Side-chain swaps in a minibinder against a Pseudomonas immunity protein

The target was immunity protein 50 of a polymorphic toxin system from Pseudomonas.

Target sequence: MQKDKRVTSVGVGDVQMFLAIPGGESFTVSIRGREFLEHNGEYFNFKFFQYLGRNEFYIGSSFRKNLPLDEPHNLGAPGTAAHVQLELDGIDNSRSAKGFVCLERGGDYPKGVIYCAEEKAFSLIAMFDFKSS

Starting binder sequence: MIFEALDELLRRLERSRGESRDRRSEISSEIVLELDRILAPFVFTHDPTPEEMQEIAEVLLEFARSVVIARERRR

In silico complex, binder last:
Amino acid sequence: MQKDKRVTSVGVGDVQMFLAIPGGESFTVSIRGREFLEHNGEYFNFKFFQYLGRNEFYIGSSFRKNLPLDEPHNLGAPGTAAHVQLELDGIDNSRSAKGFVCLERGGDYPKGVIYCAEEKAFSLIAMFDFKSS
Amino acid sequence: MIFEALDELLRRLERSRGESRDRRSEISSEIVLELDRILAPFVFTHDPTPEEMQEIAEVLLEFARSVVIARERRR
């Protein structure tokens, strides 16, 4: 049937991501749209799916809306204070990834940065600023 | 030692404010790549202390305010 149970929030997000792959290229993704905005209850979620040349790139992040600001919060498993999932070409390299989220603004329209990396696989710096439309 | 390198990258980014937009974008991209090369090994092998993580986060927030992205085309 369908699985769209919770509210998919609508807003505009400016996200700039620098993804580096060892021995490969780096690239920047700038995305705007509602598909990467989802906020309900205690958590803010965003996700992107993008083609970068022939490669598929997916990033999803979930973190508490009320995280203390201006300090890093370590990435952990889903359901913890902060989580990031990153997939390259369908291969999930982010389950053992390390990093943090740091917010300058929280709530339904957060602003901040994510650092997320896995040795030998990737590194990601994401800078986001989500606004209500 | 990494924090000296991070501070140097921030200085290079700040100095780039006097350059053209295209030049600043190139400099930003180079700096972000260098930043990543410094941070990834440190995070994975050193298990940073809370103080070190705080300093890294502050640096990244400052980068987020200053970085210029080349892919943004405006006409």

All structures and effects on binding described here were predicted by computer, and none was measured at the bench.

The first mutant changed the binder's methionine 53 to tyrosine and isoleucine 56 to valine, both in helix 3, and was predicted to weaken binding. Tyr53 kept methionine's contacts with the target's Pro72 and Phe100 and added a hydrogen bond to Asn74, while Val56 still met Phe100. A stiffer ring or a shorter neighbour may have fitted this hydrophobic patch less well. The starting design remained the current lead.

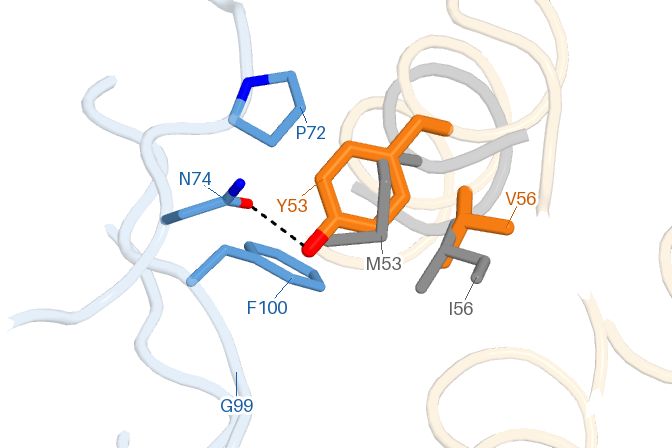
Methionine 53 to tyrosine and isoleucine 56 to valine near the target's Pro72, Asn74 and Phe100, with old side chains gray, new ones orange and target residues blue. Each close-up shows one of several predicted models, with close polar atoms joined by dashes; the text follows the consensus of the predictions, so the two can differ.

Swapping phenylalanine 44 to histidine in helix 2 and alanine 64 to arginine in helix 3 was predicted to be neutral. Phe44 had lain against the target's Lys98, Ala117, Glu118 and Glu119, but histidine kept only Glu119. Arg64 reached beyond the target's Met127 to Lys111 and Val113, hydrogen-bonded to the Phe128 backbone and formed a salt bridge with Asp129. The binder's Asp47 also paired with the target's Lys98. Gains and losses may have cancelled, and neither swap was kept.

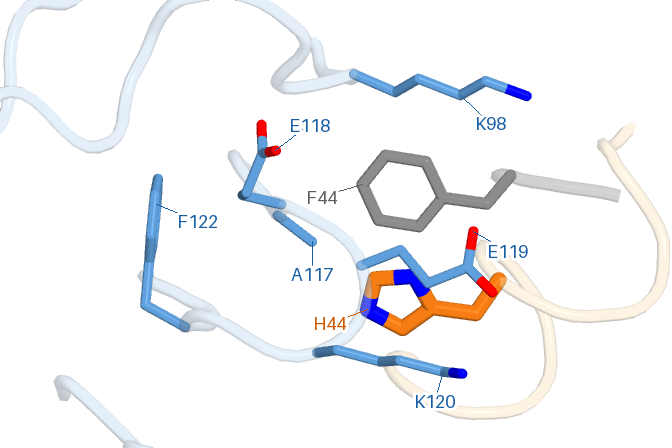
Phenylalanine 44 to histidine beside the target's Lys98, Ala117, Glu118 and Glu119.

With leucine 33 to histidine in helix 2 and alanine 64 to serine, the modelled interface improved. Leu33 had only grazed the target's Ser26, and His33 found no stable partner. Ser64 rested on the target's Met127, as alanine had. The contacts did not explain the gain or show which swap supplied it. This mutant became the current lead.

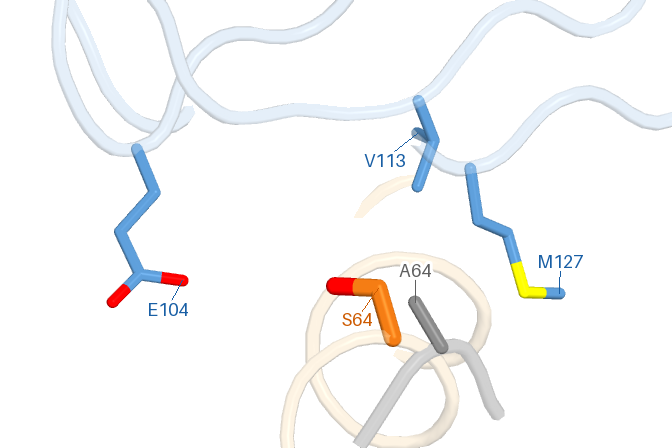
Alanine 64 to serine near the target's Glu104, Val113 and Met127.

Serine 20 to asparagine, in a loop, and aspartate 36 to asparagine, in helix 2, were together predicted to strengthen binding. Position 20 had no lasting target contact in either form. Asp36 had hydrogen-bonded to the target's Ser123; Asn36 kept that bond, added bonds to the backbone of Phe18 and Ser123, and lay against Ile125. An amide can donate as well as accept hydrogen bonds, which suits exposed strand backbone, so Asn36 was the likelier cause, though it was not tested alone. The binder's His33 also settled against the target's Ser26 and Phe27, and its Val32 reached Met127. Both swaps entered the current lead.

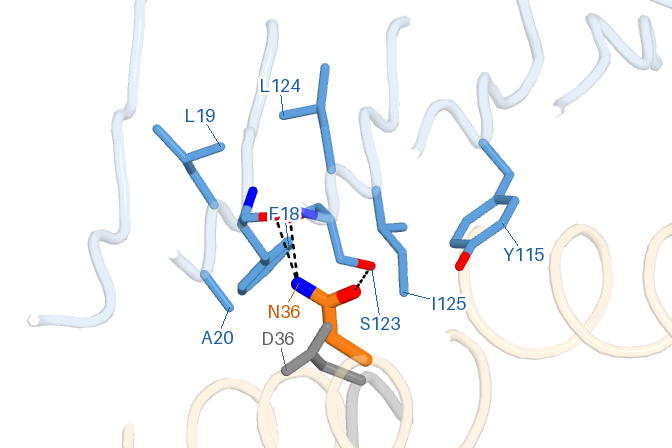
Aspartate 36 to asparagine among the target's Phe18, Ala20, Ser123 and Ile125.

The pairing of serine 29 to alanine in helix 2 with arginine 65 to phenylalanine in helix 3 was predicted to be highly damaging, and was discarded. Ala29 lost serine's faint contact with the target's Phe18 and Thr28. Phe65 could not replace the salt bridge to the target's Glu104 and merely brushed Lys111. The binder's His33 also came away from the target's Phe18, Phe27 and Thr28, so both helices appeared to lose support.

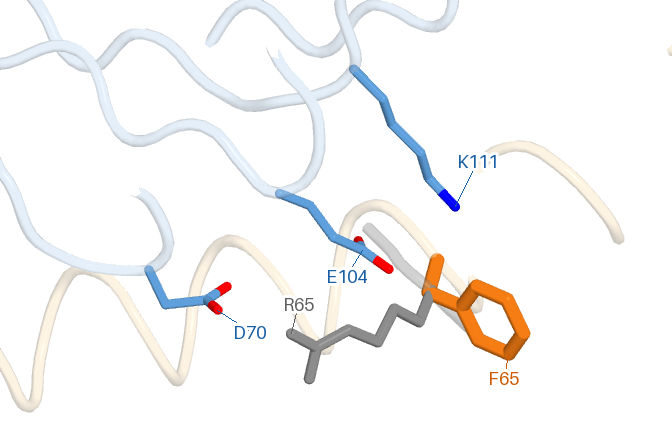
Arginine 65 to phenylalanine near the target's Glu104 and Lys111.

Leucine 61 to asparagine, alone in helix 3, was predicted to be severely deleterious and was rejected. Leu61 had covered the target's Cys102 and Val113, whereas the mutant could not be placed on the target with confidence. A polar amide was probably a poor substitute on this nonpolar surface.

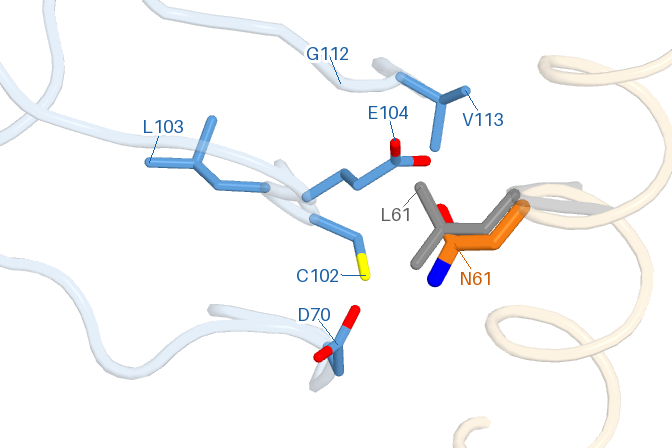
Leucine 61 to asparagine, overlaid on the earlier design's pose, beside the target's Cys102 and Val113.

Isoleucine 69 to threonine and glutamate 72 to tyrosine, in the binder's C-terminal loop, were predicted to be tolerated, without benefit. Position 69 traded packing on the target's Gln16 for a glancing contact with Lys111, and position 72 moved from the fringe of the target's Arg32 onto Asp14. The binder's Val67 picked up the vacated Gln16, suggesting an adaptable tail. The current lead was unchanged.

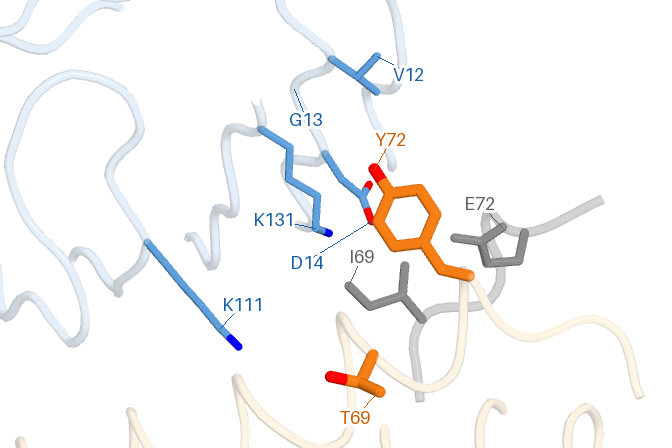
Glutamate 72 to tyrosine and isoleucine 69 to threonine near the target's Asp14 and Lys111, with the old binder overlaid on the new pose.

The modelled interface deteriorated sharply with serine 29 to threonine and glutamine 54 to glutamate, and both were dropped. Thr29 gained a hydrogen bond to the target's Gln16 and packing on Phe18. In helix 3, however, Gln54 had hydrogen-bonded to the target's Asp70 backbone and lain along Glu71 and Pro72, and Glu54 retained only a light touch on Pro72. Glutamate lacks the amide donor and may have been repelled by this acidic loop. The binder's Ala40 also lost its backbone hydrogen bond to the target's Tyr115.

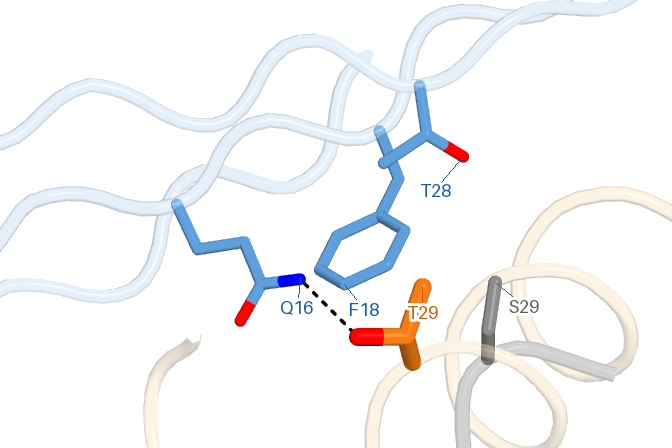
Serine 29 to threonine beside the target's Gln16, Phe18 and Thr28.

Valine 32 to isoleucine in helix 2, combined with glutamine 54 to serine, was predicted to weaken binding greatly. Val32 had sat on the target's Phe18, Ile125 and Met127, but Ile32 met Gln16 instead, and the binder's His33 lost its hold on the target's Ser26, Phe27 and Thr28. Ser54, presumably too short to reach the target's Asp70 backbone, only skimmed Pro72. Either swap could have been responsible, and neither was retained.

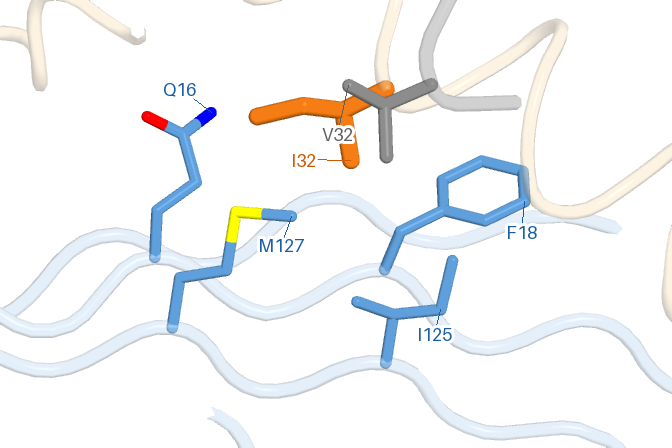
Valine 32 to isoleucine near the target's Gln16, Phe18, Ile125 and Met127.

On its own, alanine 57 to tyrosine in helix 3 was predicted to be very damaging and was set aside. The alanine methyl had nestled among the target's Pro72, Phe100 and Cys102. Tyrosine yielded no reliable model of the complex, probably because the ring had no room.

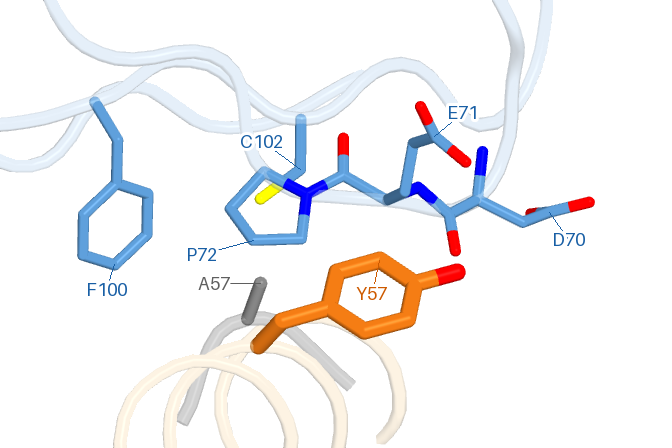
Alanine 57 to tyrosine beside the target's Pro72, Phe100 and Cys102.

A mutant carrying glutamine 54 to glutamate and leucine 61 to glutamate was predicted to be strongly deleterious. Its position on the target was uncertain, so it was not pursued. The swaps put negative charge where the binder had met the target's acidic Asp70 loop and its nonpolar Cys102 and Val113, both plausibly unfavourable settings.

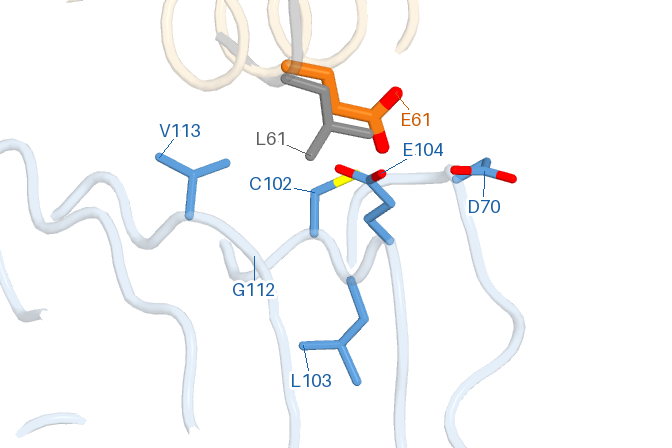
Leucine 61 to glutamate near the target's Asp70, Cys102, Glu104 and Val113.

Alanine 57 to phenylalanine was predicted to weaken binding drastically and was not kept. As with tyrosine, the fit against the target's Pro72, Phe100 and Cys102 gave way to an unresolved placement. Since phenylalanine has no hydroxyl, bulk was the likely problem in both mutants.

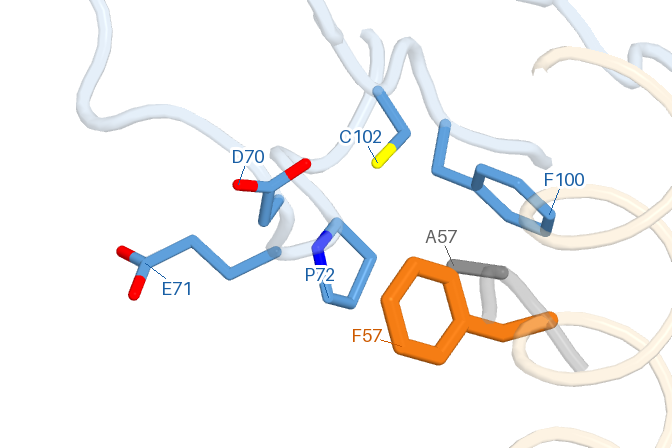
Alanine 57 to phenylalanine beside the target's Pro72, Phe100 and Cys102.

Changing serine 29 to leucine and valine 32 to leucine was predicted to be neutral. Leu29 made fuller contact than serine with the target's Phe18 and Thr28, while Leu32 kept Phe18 and Ile125 but left Met127. The binder's His33 lost its contact with the target's Phe27 and its hydrogen bond to Thr28, perhaps offsetting the added packing. The current lead stood.

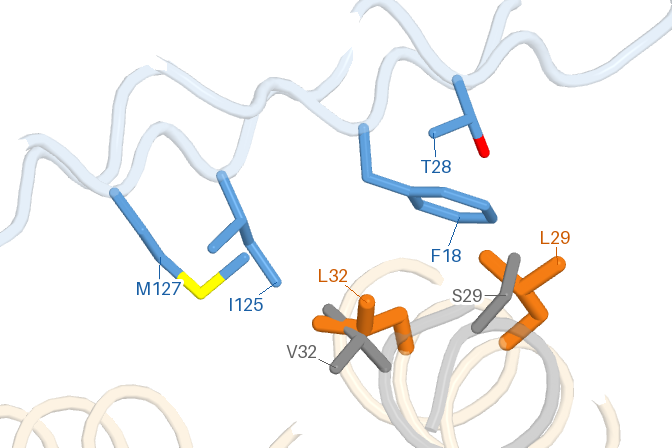
Valine 32 to leucine and serine 29 to leucine near the target's Phe18, Thr28, Ile125 and Met127.

Under isoleucine 56 to asparagine and serine 64 to aspartate, the modelled interface deteriorated badly, and the mutant was abandoned. The original residues had rested on the target's Phe100 and Met127, respectively, and no dependable binding arrangement emerged without them. Burying an amide or a carboxylate against these hydrophobic groups would be costly, although their shares could not be separated.

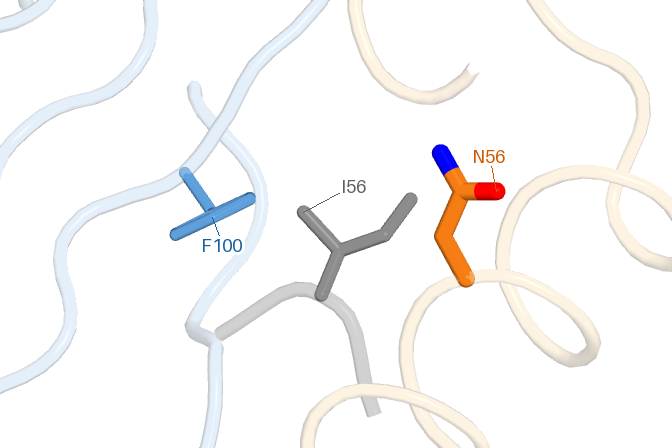
Isoleucine 56 to asparagine, overlaid on the earlier design's pose, beside the target's Phe100.

Leucine 61 to glutamate, made singly, was predicted to be severely damaging and was rejected. With leucine gone from the target's Cys102 and Val113, the complex was again poorly defined. This swap alone could therefore account for the outcome of the double glutamate mutant, and with the asparagine result it pointed to a need for hydrophobicity here.

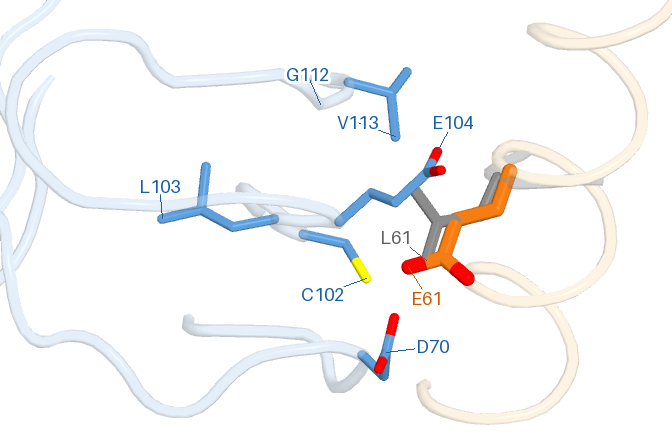
Leucine 61 to glutamate beside the target's Cys102, Glu104 and Val113.

Phenylalanine 44 to methionine with arginine 65 to lysine was predicted to be deleterious, leaving the current lead in place. Met44 preserved the contacts with the target's Lys98, Ala117, Glu118 and Glu119, though without a flat ring. Lys65 kept the positive charge but scarcely reached the target's Glu104. The lost salt bridge was the more visible defect, and arginine's longer reach may have mattered.

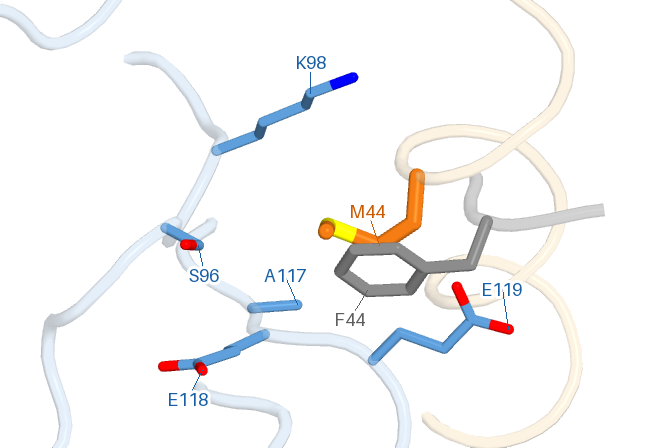
Phenylalanine 44 to methionine near the target's Lys98, Ala117, Glu118 and Glu119.

The single swap of valine 32 to glycine was predicted to be advantageous. Gly32 kept only marginal contact with the target's Phe18 and Ile125 and none with Met127. The binder's Phe63, however, now lay on the target's Phe18 and Met127, and its Asn36 reached Ala20. Glycine usually destabilises helices, but here it may have cleared space for the aromatic ring to take over valine's role. This mutant became the current lead.

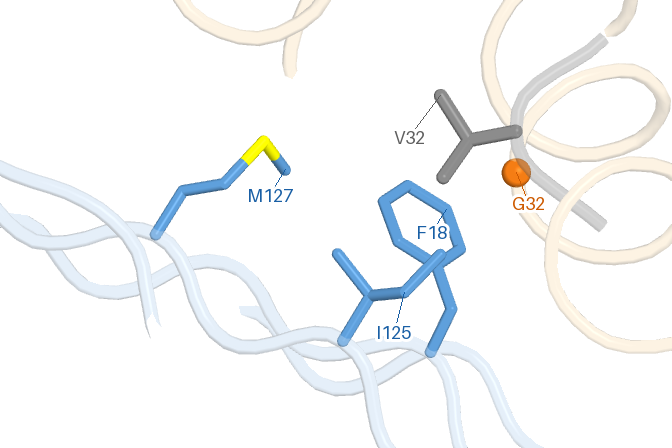
Valine 32 to glycine beside the target's Phe18, Ile125 and Met127.

Leucine 39 to methionine and valine 43 to phenylalanine, both in helix 2, were predicted to be neutral and were not adopted. Met39 lay on the target's Tyr115 as leucine had, while Phe43 kept Tyr115 and exchanged Lys98 for Phe100. This patch seemed to accept hydrophobic side chains of different shapes.

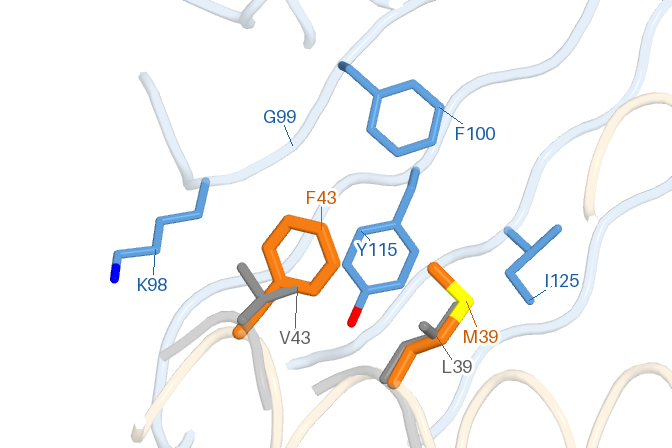
Valine 43 to phenylalanine and leucine 39 to methionine near the target's Lys98, Phe100 and Tyr115.

The best design overall was thus the Gly32 mutant, which also carried Asn20, His33, Asn36 and Ser64. Its interface was modelled with confidence, and it was predicted to bind far better than the starting design.

Final binder sequence: MIFEALDELLRRLERSRGENRDRRSEISSEIGHELNRILAPFVFTHDPTPEEMQEIAEVLLEFSRSVVIARERRR

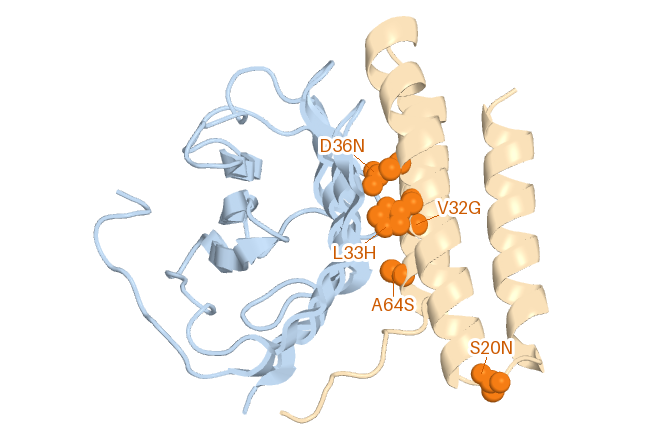
The final complex, with the target pale blue, the binder pale orange and side chains that differ from the start shown as orange spheres.

Against this target, the predictions favoured a close hydrophobic fit along binder helix 3: a small residue at 57 among the target's Pro72, Phe100 and Cys102, leucine at 61 on Cys102 and Val113, and probably isoleucine at 56 on Phe100. Paired swaps suggested keeping the binder's Gln54 for the target's Asp70 backbone and its Arg65 for Glu104. On helix 2, the favoured set was an amide at 36 for the target's Phe18 and Ser123 backbone, His33 by its Thr28, hydrophobic residues at 39 and 43 on its Tyr115, and phenylalanine at 44 by its Ala117. Glycine at 32 was preferred, with the binder's Phe63 covering the target's Phe18 and Met127. The clearest things to avoid were aromatic rings at 57 and polar or acidic residues at 61, followed, less certainly, by acidic residues at 54 and 64.